User: The target is the fibronectin type-III domain of human receptor-type tyrosine-protein phosphatase beta.

Target sequence: PLAVLQLRVKHANETSLSIMWQTPVAEWEKYIISLADRDLLLIHKSLSKDAKEFTFTDLVPGRKYMATVTSISGDLKNSSSVKGRT

Starting nanobody, numbered sequentially: QVQLQESGGGLVQAGGSLRLSCAASGGTFGFEAMAWFRQAPGKAREFAAGINLDGSYIDYEDSVKGRFTISRDNAKNTMYLQMNSLKPEDTAVYYCAASDEYSRYRLRREKYYDYWGKGTQVTVSS

The predicted pose of the binder on its target:
Amino acid sequence: PLAVLQLRVKHANETSLSIMWQTPVAEWEKYIISLADRDLLLIHKSLSKDAKEFTFTDLVPGRKYMATVTSISGDLKNSSSVKGRT
Amino acid sequence: QVQLQESGGGLVQAGGSLRLSCAASGGTFGFEAMAWFRQAPGKAREFAAGINLDGSYIDYEDSVKGRFTISRDNAKNTMYLQMNSLKPEDTAVYYCAASDEYSRYRLRREKYYDYWGKGTQVTVSS
Repeated sequence: PLAVLQLRVKHANETSLSIMWQTPVAEWEKYIISLADRDLLLIHKSLSKDAKEFTFTDLVPGRKYMATVTSISGDLKNSSSVKGRT
Repeated sequence: QVQLQESGGGLVQAGGSLRLSCAASGGTFGFEAMAWFRQAPGKAREFAAGINLDGSYIDYEDSVKGRFTISRDNAKNTMYLQMNSLKPEDTAVYYCAASDEYSRYRLRREKYYDYWGKGTQVTVSS
């Protein structure tokens, strides 16, 4: 599958970070979203193929995060990432 | 329908060991987070141990650290709690809990988990 398009931060506050994207141009089945602090995985979750945004909550204020959206089709995957700060 | 079933509880003397199991069924994917909570007589249910899907993050409540070991076998969708050096204070009903979301910041939170077992009694005698 192809990665999501135009992955970007929608908004952020002290404890939350919202991301949004446009669907890939090729077939996919679902997304996995994740949030990391450097190489430390903090949040991991599957989302339906209908998702176009997600909000991470209960975050530490004033910290940088890397949010990743992974498109899944069977065993194949592709990813796009964006940095955000609370 | 997701179902969690604990087993392995029982009566044991102080200093002894028990191994709890939690078998999960009815889900479409492996659970992103699983945990053991315990409830002693007359007390609130409290976090004991938690683990994410691939085991890369494990957390223990301070009073069990070094004595309890949480693990999971994802091929069997089963989580374990090896309890060594048991103390009378470990006497409780032990509950298995699971969530479809892993969050490092919420692993200890009771309300974070959507799926719960019925519990298994562990009794540690002097």

All structures and binding effects here are predicted by computation, not measured in a laboratory.

What happens if the nanobody gets Phe29 to Ser in CDR1 and Glu101 to Trp in CDR3?

Model: Predicted binding is sharply reduced, and the complex cannot be modelled reliably. Phe29 has no stable target contact to lose, whereas Glu101 gives up a salt bridge to the target's Lys45. Losing that pairing or adding a bulky ring could be responsible, but the two substitutions cannot be separated.

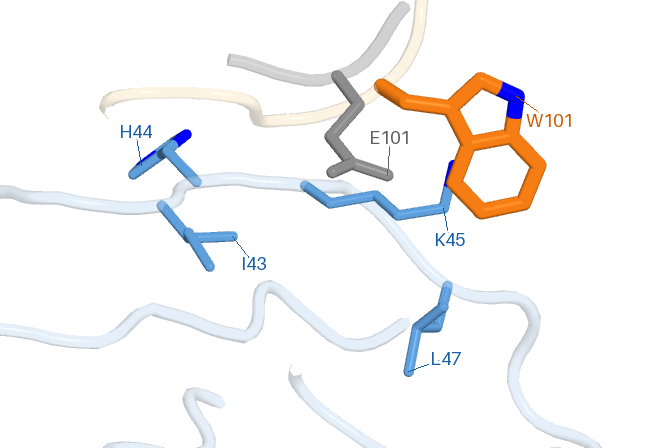
Glu101 to Trp overlaid on the earlier pose near Ile43, His44, Lys45 and Leu47, with the old side chain gray, the new orange and target residues blue. Each close-up shows one of several predicted models, with close polar atoms joined by dashes; the text goes by what most predictions agree on, which may be fewer bonds.

User: What about Phe29 to Leu alone?

Model: Predicted binding is essentially unchanged. Neither hydrophobic side chain settles against the target, though the binder's Tyr105 loses touch with target Leu59. The starting sequence remains the working design.

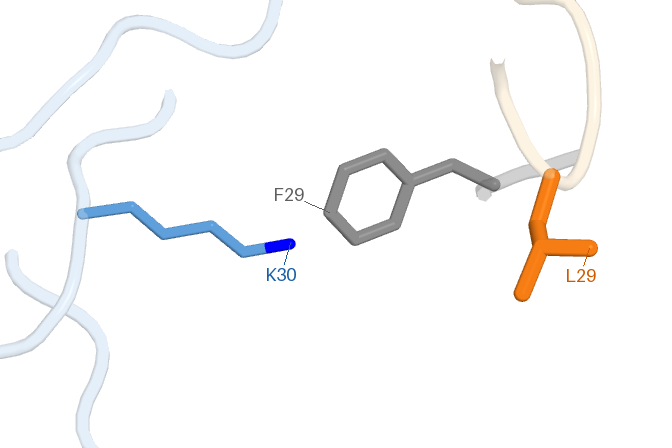
Phe29 to Leu, with target Lys30.

User: And Tyr102 to Leu with Arg104 to Phe, both in CDR3?

Model: The modelled interface deteriorates badly, leaving the binder's placement uncertain. In the working design, Tyr102 lies against the target strand from Leu41 to His44, and Arg104 against Leu40 and Leu42. Their backbones hydrogen-bond to those of His44 and Leu42, respectively. Either substitution could disturb this pairing.

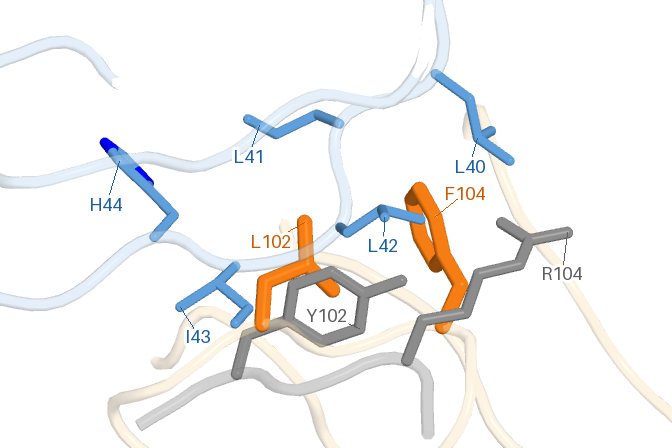
Tyr102 to Leu and Arg104 to Phe, with target Leu40 through His44.

User: How does Tyr102 to Met fare by itself?

Model: Computed binding goes down steeply, with no dependable pose. Methionine is hydrophobic but flexible and lacks a flat ring, which suggests that this stretch of target strand needs a broad aromatic face.

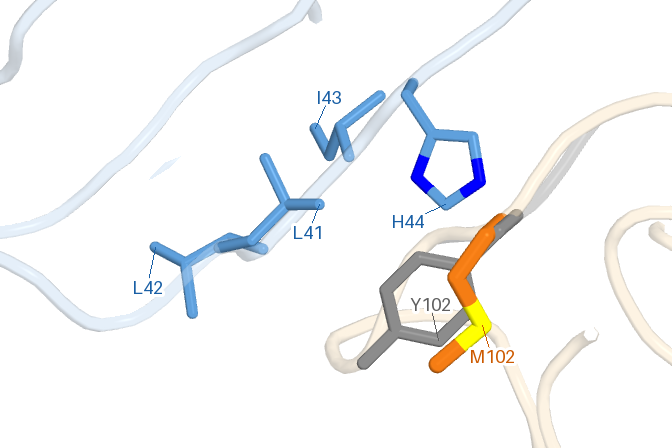
Tyr102 to Met beside target Leu41 through His44.

User: What does Arg106 to Gly do, further along CDR3?

Model: It is expected to hurt a great deal, and no reliable complex emerges. Arginine forms a salt bridge with the target's Asp58 and a hydrogen bond with Thr57. Glycine can supply neither and may also loosen the loop.

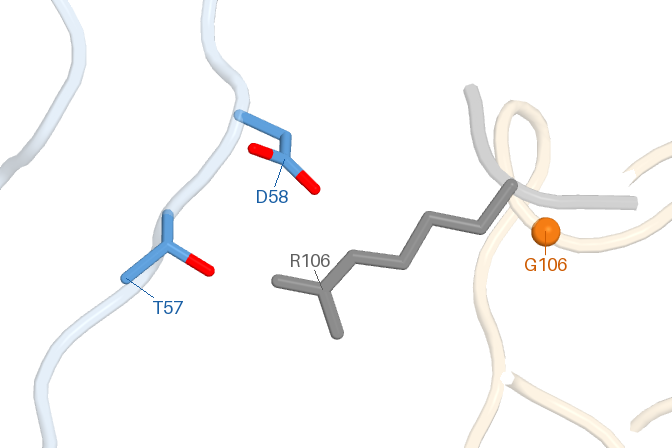
Arg106 to Gly overlaid on the earlier pose, with target Thr57 and Asp58.

User: Suppose we combine Leu53 to Trp in CDR2 with Ser103 to Asn in CDR3.

Model: The modelled interface improves, and this becomes the working design. Leu53 has no lasting contact, but tryptophan reaches the target's Leu41 and His44. Asn103, like serine, only grazes Leu42 and Ile43. Elsewhere, the binder's Phe29 and Glu32 gain contacts with Ser46, and Glu32 with Lys45, while Tyr102 loses Leu41 and Tyr105 loses Leu59. The new ring is a plausible cause, though neither substitution is tested alone.

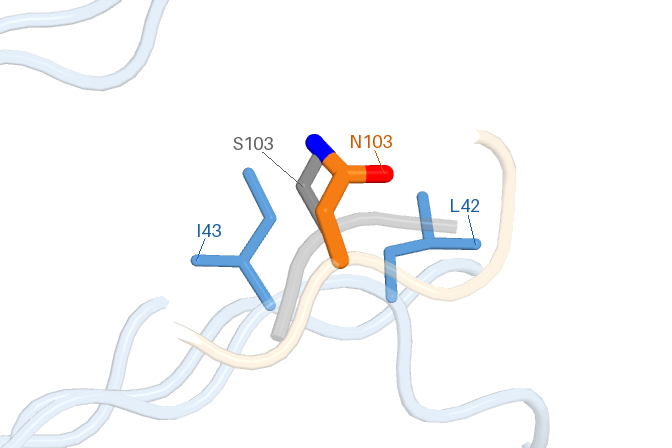
Ser103 to Asn beside target Leu42 and Ile43.

User: From there, what about Asp100 to Trp with Asn103 to Val?

Model: Predicted binding is greatly reduced, and the pose becomes doubtful. Both original CDR3 residues only brush the target, Asp100 at Lys45 and Ser46, and Asn103 at Leu42 and Ile43. Such light contacts do not explain the loss; the hydrophobic replacements might alter the loop's shape.

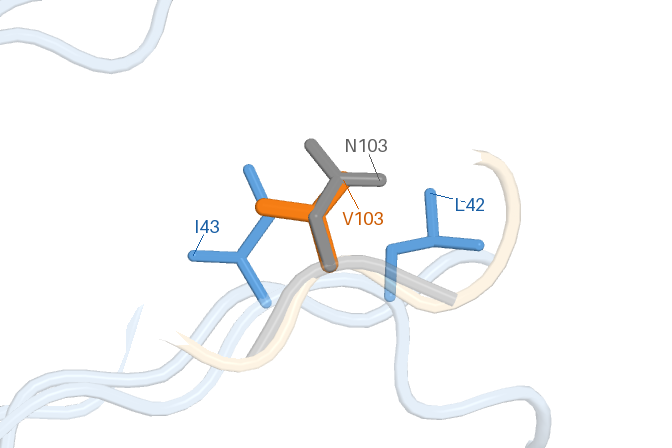
Asn103 to Val beside target Leu42 and Ile43.

User: And Phe29 to Pro with Glu32 to Thr, in CDR1?

Model: Computed binding falls a long way, with no trustworthy placement. In the working design, Phe29 touches the target's Lys30 and Ser46, while Glu32 hydrogen-bonds to His44 and Ser46 and rests against Lys45. Threonine may be too short for those bonds, or proline may distort the loop.

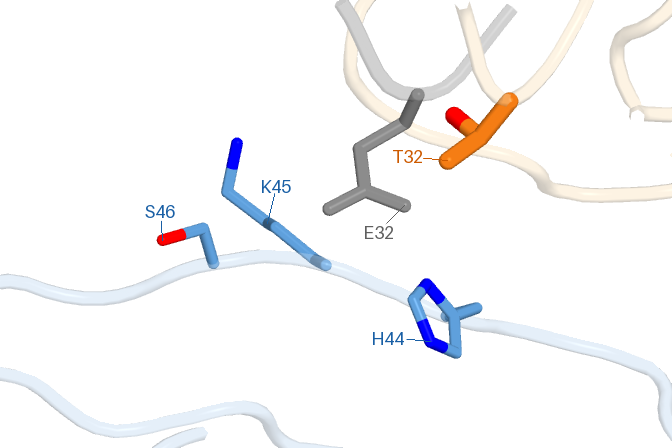
Glu32 to Thr near target His44, Lys45 and Ser46.

User: What is the effect of Trp53 to Lys?

Model: The modelled interface deteriorates severely and cannot be placed with confidence. A flexible, positively charged chain replaces the ring covering the target's Leu41 and His44, and it probably suits that partly hydrophobic patch poorly.

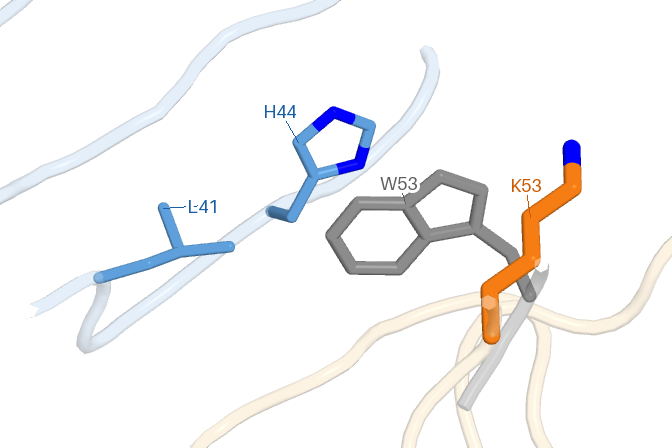
Trp53 to Lys beside target Leu41 and His44.

User: How about Arg104 to Ala?

Model: Predicted binding is reduced. Alanine keeps the backbone hydrogen bond and side-by-side contact with the target's Leu42 but no longer reaches Leu40. Arginine's long chain therefore seems to add useful packing.

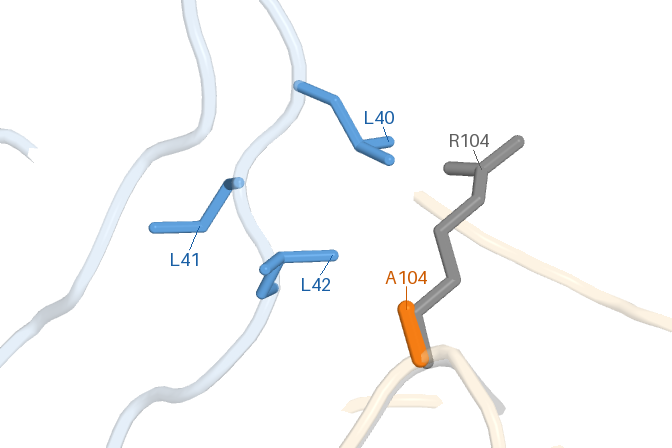
Arg104 to Ala beside target Leu40, Leu41 and Leu42.

User: And Phe29 to Ala?

Model: Computed binding stays about level, so the working design stands. The contacts with the target's Lys30 and Ser46 disappear along with the ring, suggesting they contribute little.

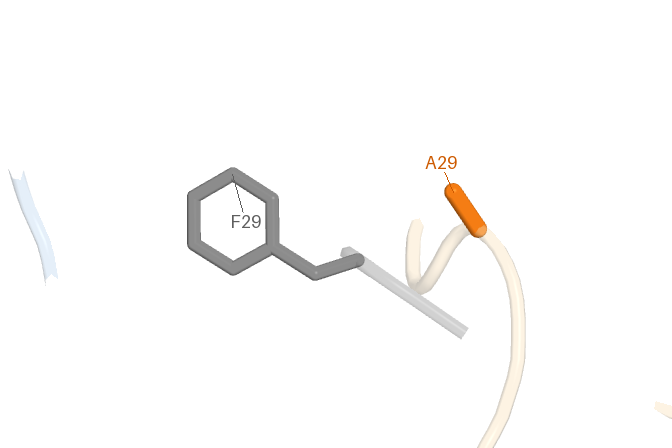
Phe29 to Ala, with the old binder overlaid on the new pose and no target residue close enough to draw.

User: What happens with Glu101 to Asp?

Model: This is expected to hurt considerably, and the binder's position becomes uncertain. Glu101 lies against the target's Ile43 and Lys45 in the working design. Aspartate keeps the charge but is one methylene shorter, so it probably offers less nonpolar surface for that packing.

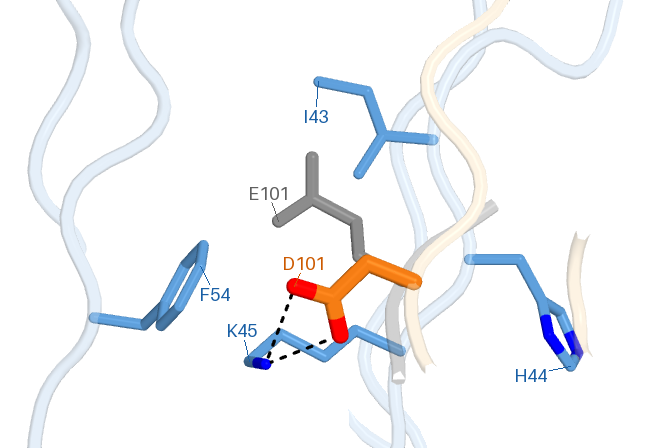
Glu101 to Asp near target Ile43, His44, Lys45 and Phe54.

User: What about Tyr102 to Trp?

Model: Predicted binding is improved, making this the working design. Tyrosine at this stage touches the target's Leu42 and His44; tryptophan adds Leu41 and Ile43 and keeps the backbone bond to His44. The larger ring appears to cover the strand better. The binder also gains a backbone hydrogen bond from Asp100 to Ser46, a salt bridge from Glu101 to Lys45 and a hydrogen bond from Arg104 to Leu41's backbone, while Phe29 leaves Ser46.

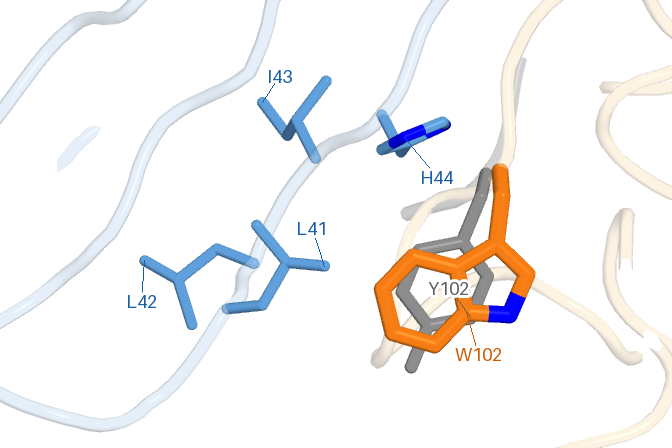
Tyr102 to Trp beside target Leu41 through His44.

User: And Glu32 to Leu?

Model: Computed binding goes down sharply. Glutamate hydrogen-bonds to the target's His44 and touches Lys45 and Ser46, whereas leucine makes no sustained contact, so this spot seems to need a polar partner. New contacts from the binder's Thr28 and Phe31 to target Lys30 and Ile32 do not compensate.

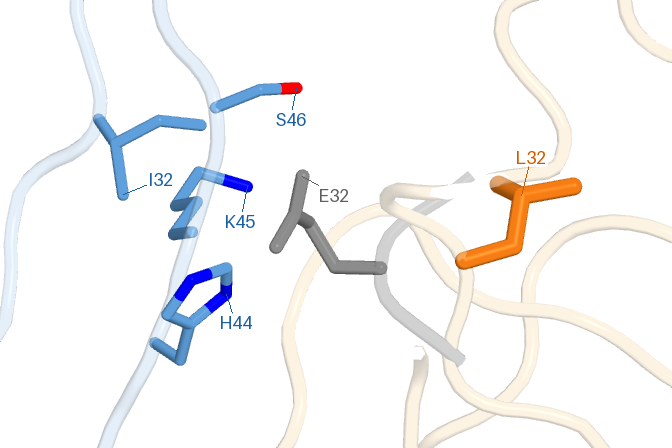
Glu32 to Leu, with target Ile32, His44, Lys45 and Ser46.

User: How does Glu101 to Ile turn out?

Model: It is expected to help, and it joins the working design. Isoleucine gives up the salt bridge but still nestles against the target's Ile43 and Lys45, suggesting that nonpolar fit matters more than charge here. The binder's Glu32 gains a hydrogen bond to Ser46's backbone, Asp100 switches its backbone bond from Ser46 to Lys45, and Arg106 loses packing against Asp58.

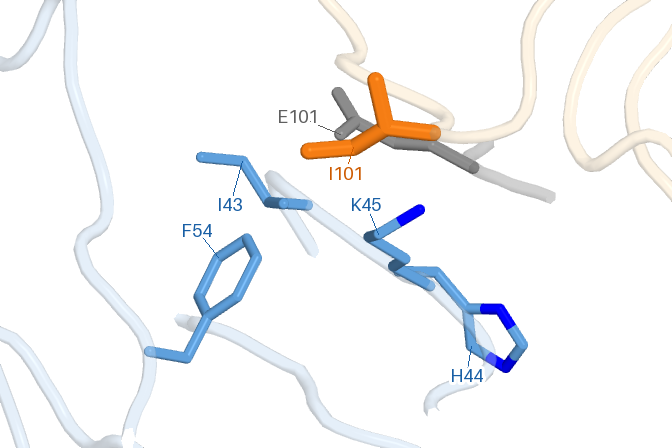
Glu101 to Ile near target Ile43, His44, Lys45 and Phe54.

User: What about Arg104 to His?

Model: Predicted binding is about the same, so arginine stays. Histidine retains contact with the target's Leu40 and Leu42 and the backbone bond to Leu42, but drops the bond to Leu41. The binder's Trp102 loses Leu41 and Leu42, while Phe29 picks up Lys30, Ser46 and Leu47. Reaching Leu40 may matter more than carrying a full positive charge.

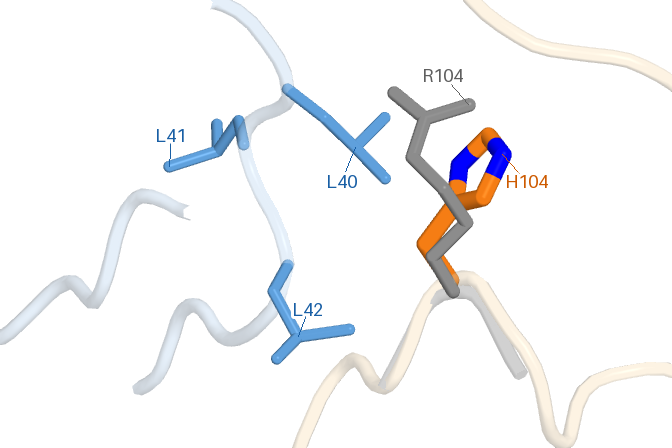
Arg104 to His beside target Leu40, Leu41 and Leu42.

User: Which design comes out best overall?

Model: The one carrying Leu53 to Trp, Glu101 to Ile, Tyr102 to Trp and Ser103 to Asn. Its predicted binding is greatly improved over the start, and its interface is modelled with confidence.

Final sequence: QVQLQESGGGLVQAGGSLRLSCAASGGTFGFEAMAWFRQAPGKAREFAAGINWDGSYIDYEDSVKGRFTISRDNAKNTMYLQMNSLKPEDTAVYYCAASDIWNRYRLRREKYYDYWGKGTQVTVSS

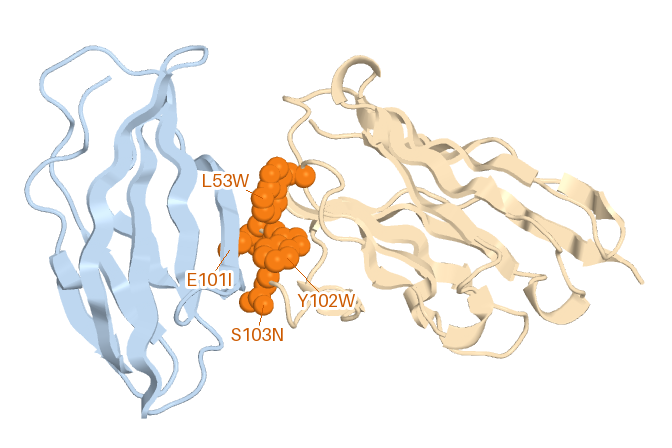
The final complex, with the target pale blue, the binder pale orange and side chains that differ from the start as orange spheres.

User: What does this target want from a binder?

Model: The predictions favor a CDR3 running along the target's Leu40 to Ser46 strand, held by backbone hydrogen bonds from binder positions 100, 102 and 104. They favor large aromatics at 102 and 53 over Leu41 and His44, isoleucine at 101 against Ile43 and Lys45, and arginine or histidine at 104 to reach Leu40. The binder's Glu32 supplies hydrogen bonds to His44 and Ser46, and Arg106 one to Asp58's backbone. Position 29 tolerates leucine or alanine.

They argue against methionine at 102, lysine at 53, aspartate at 101, leucine at 32, alanine at 104 and glycine at 106, and against making 100 and 103 hydrophobic together.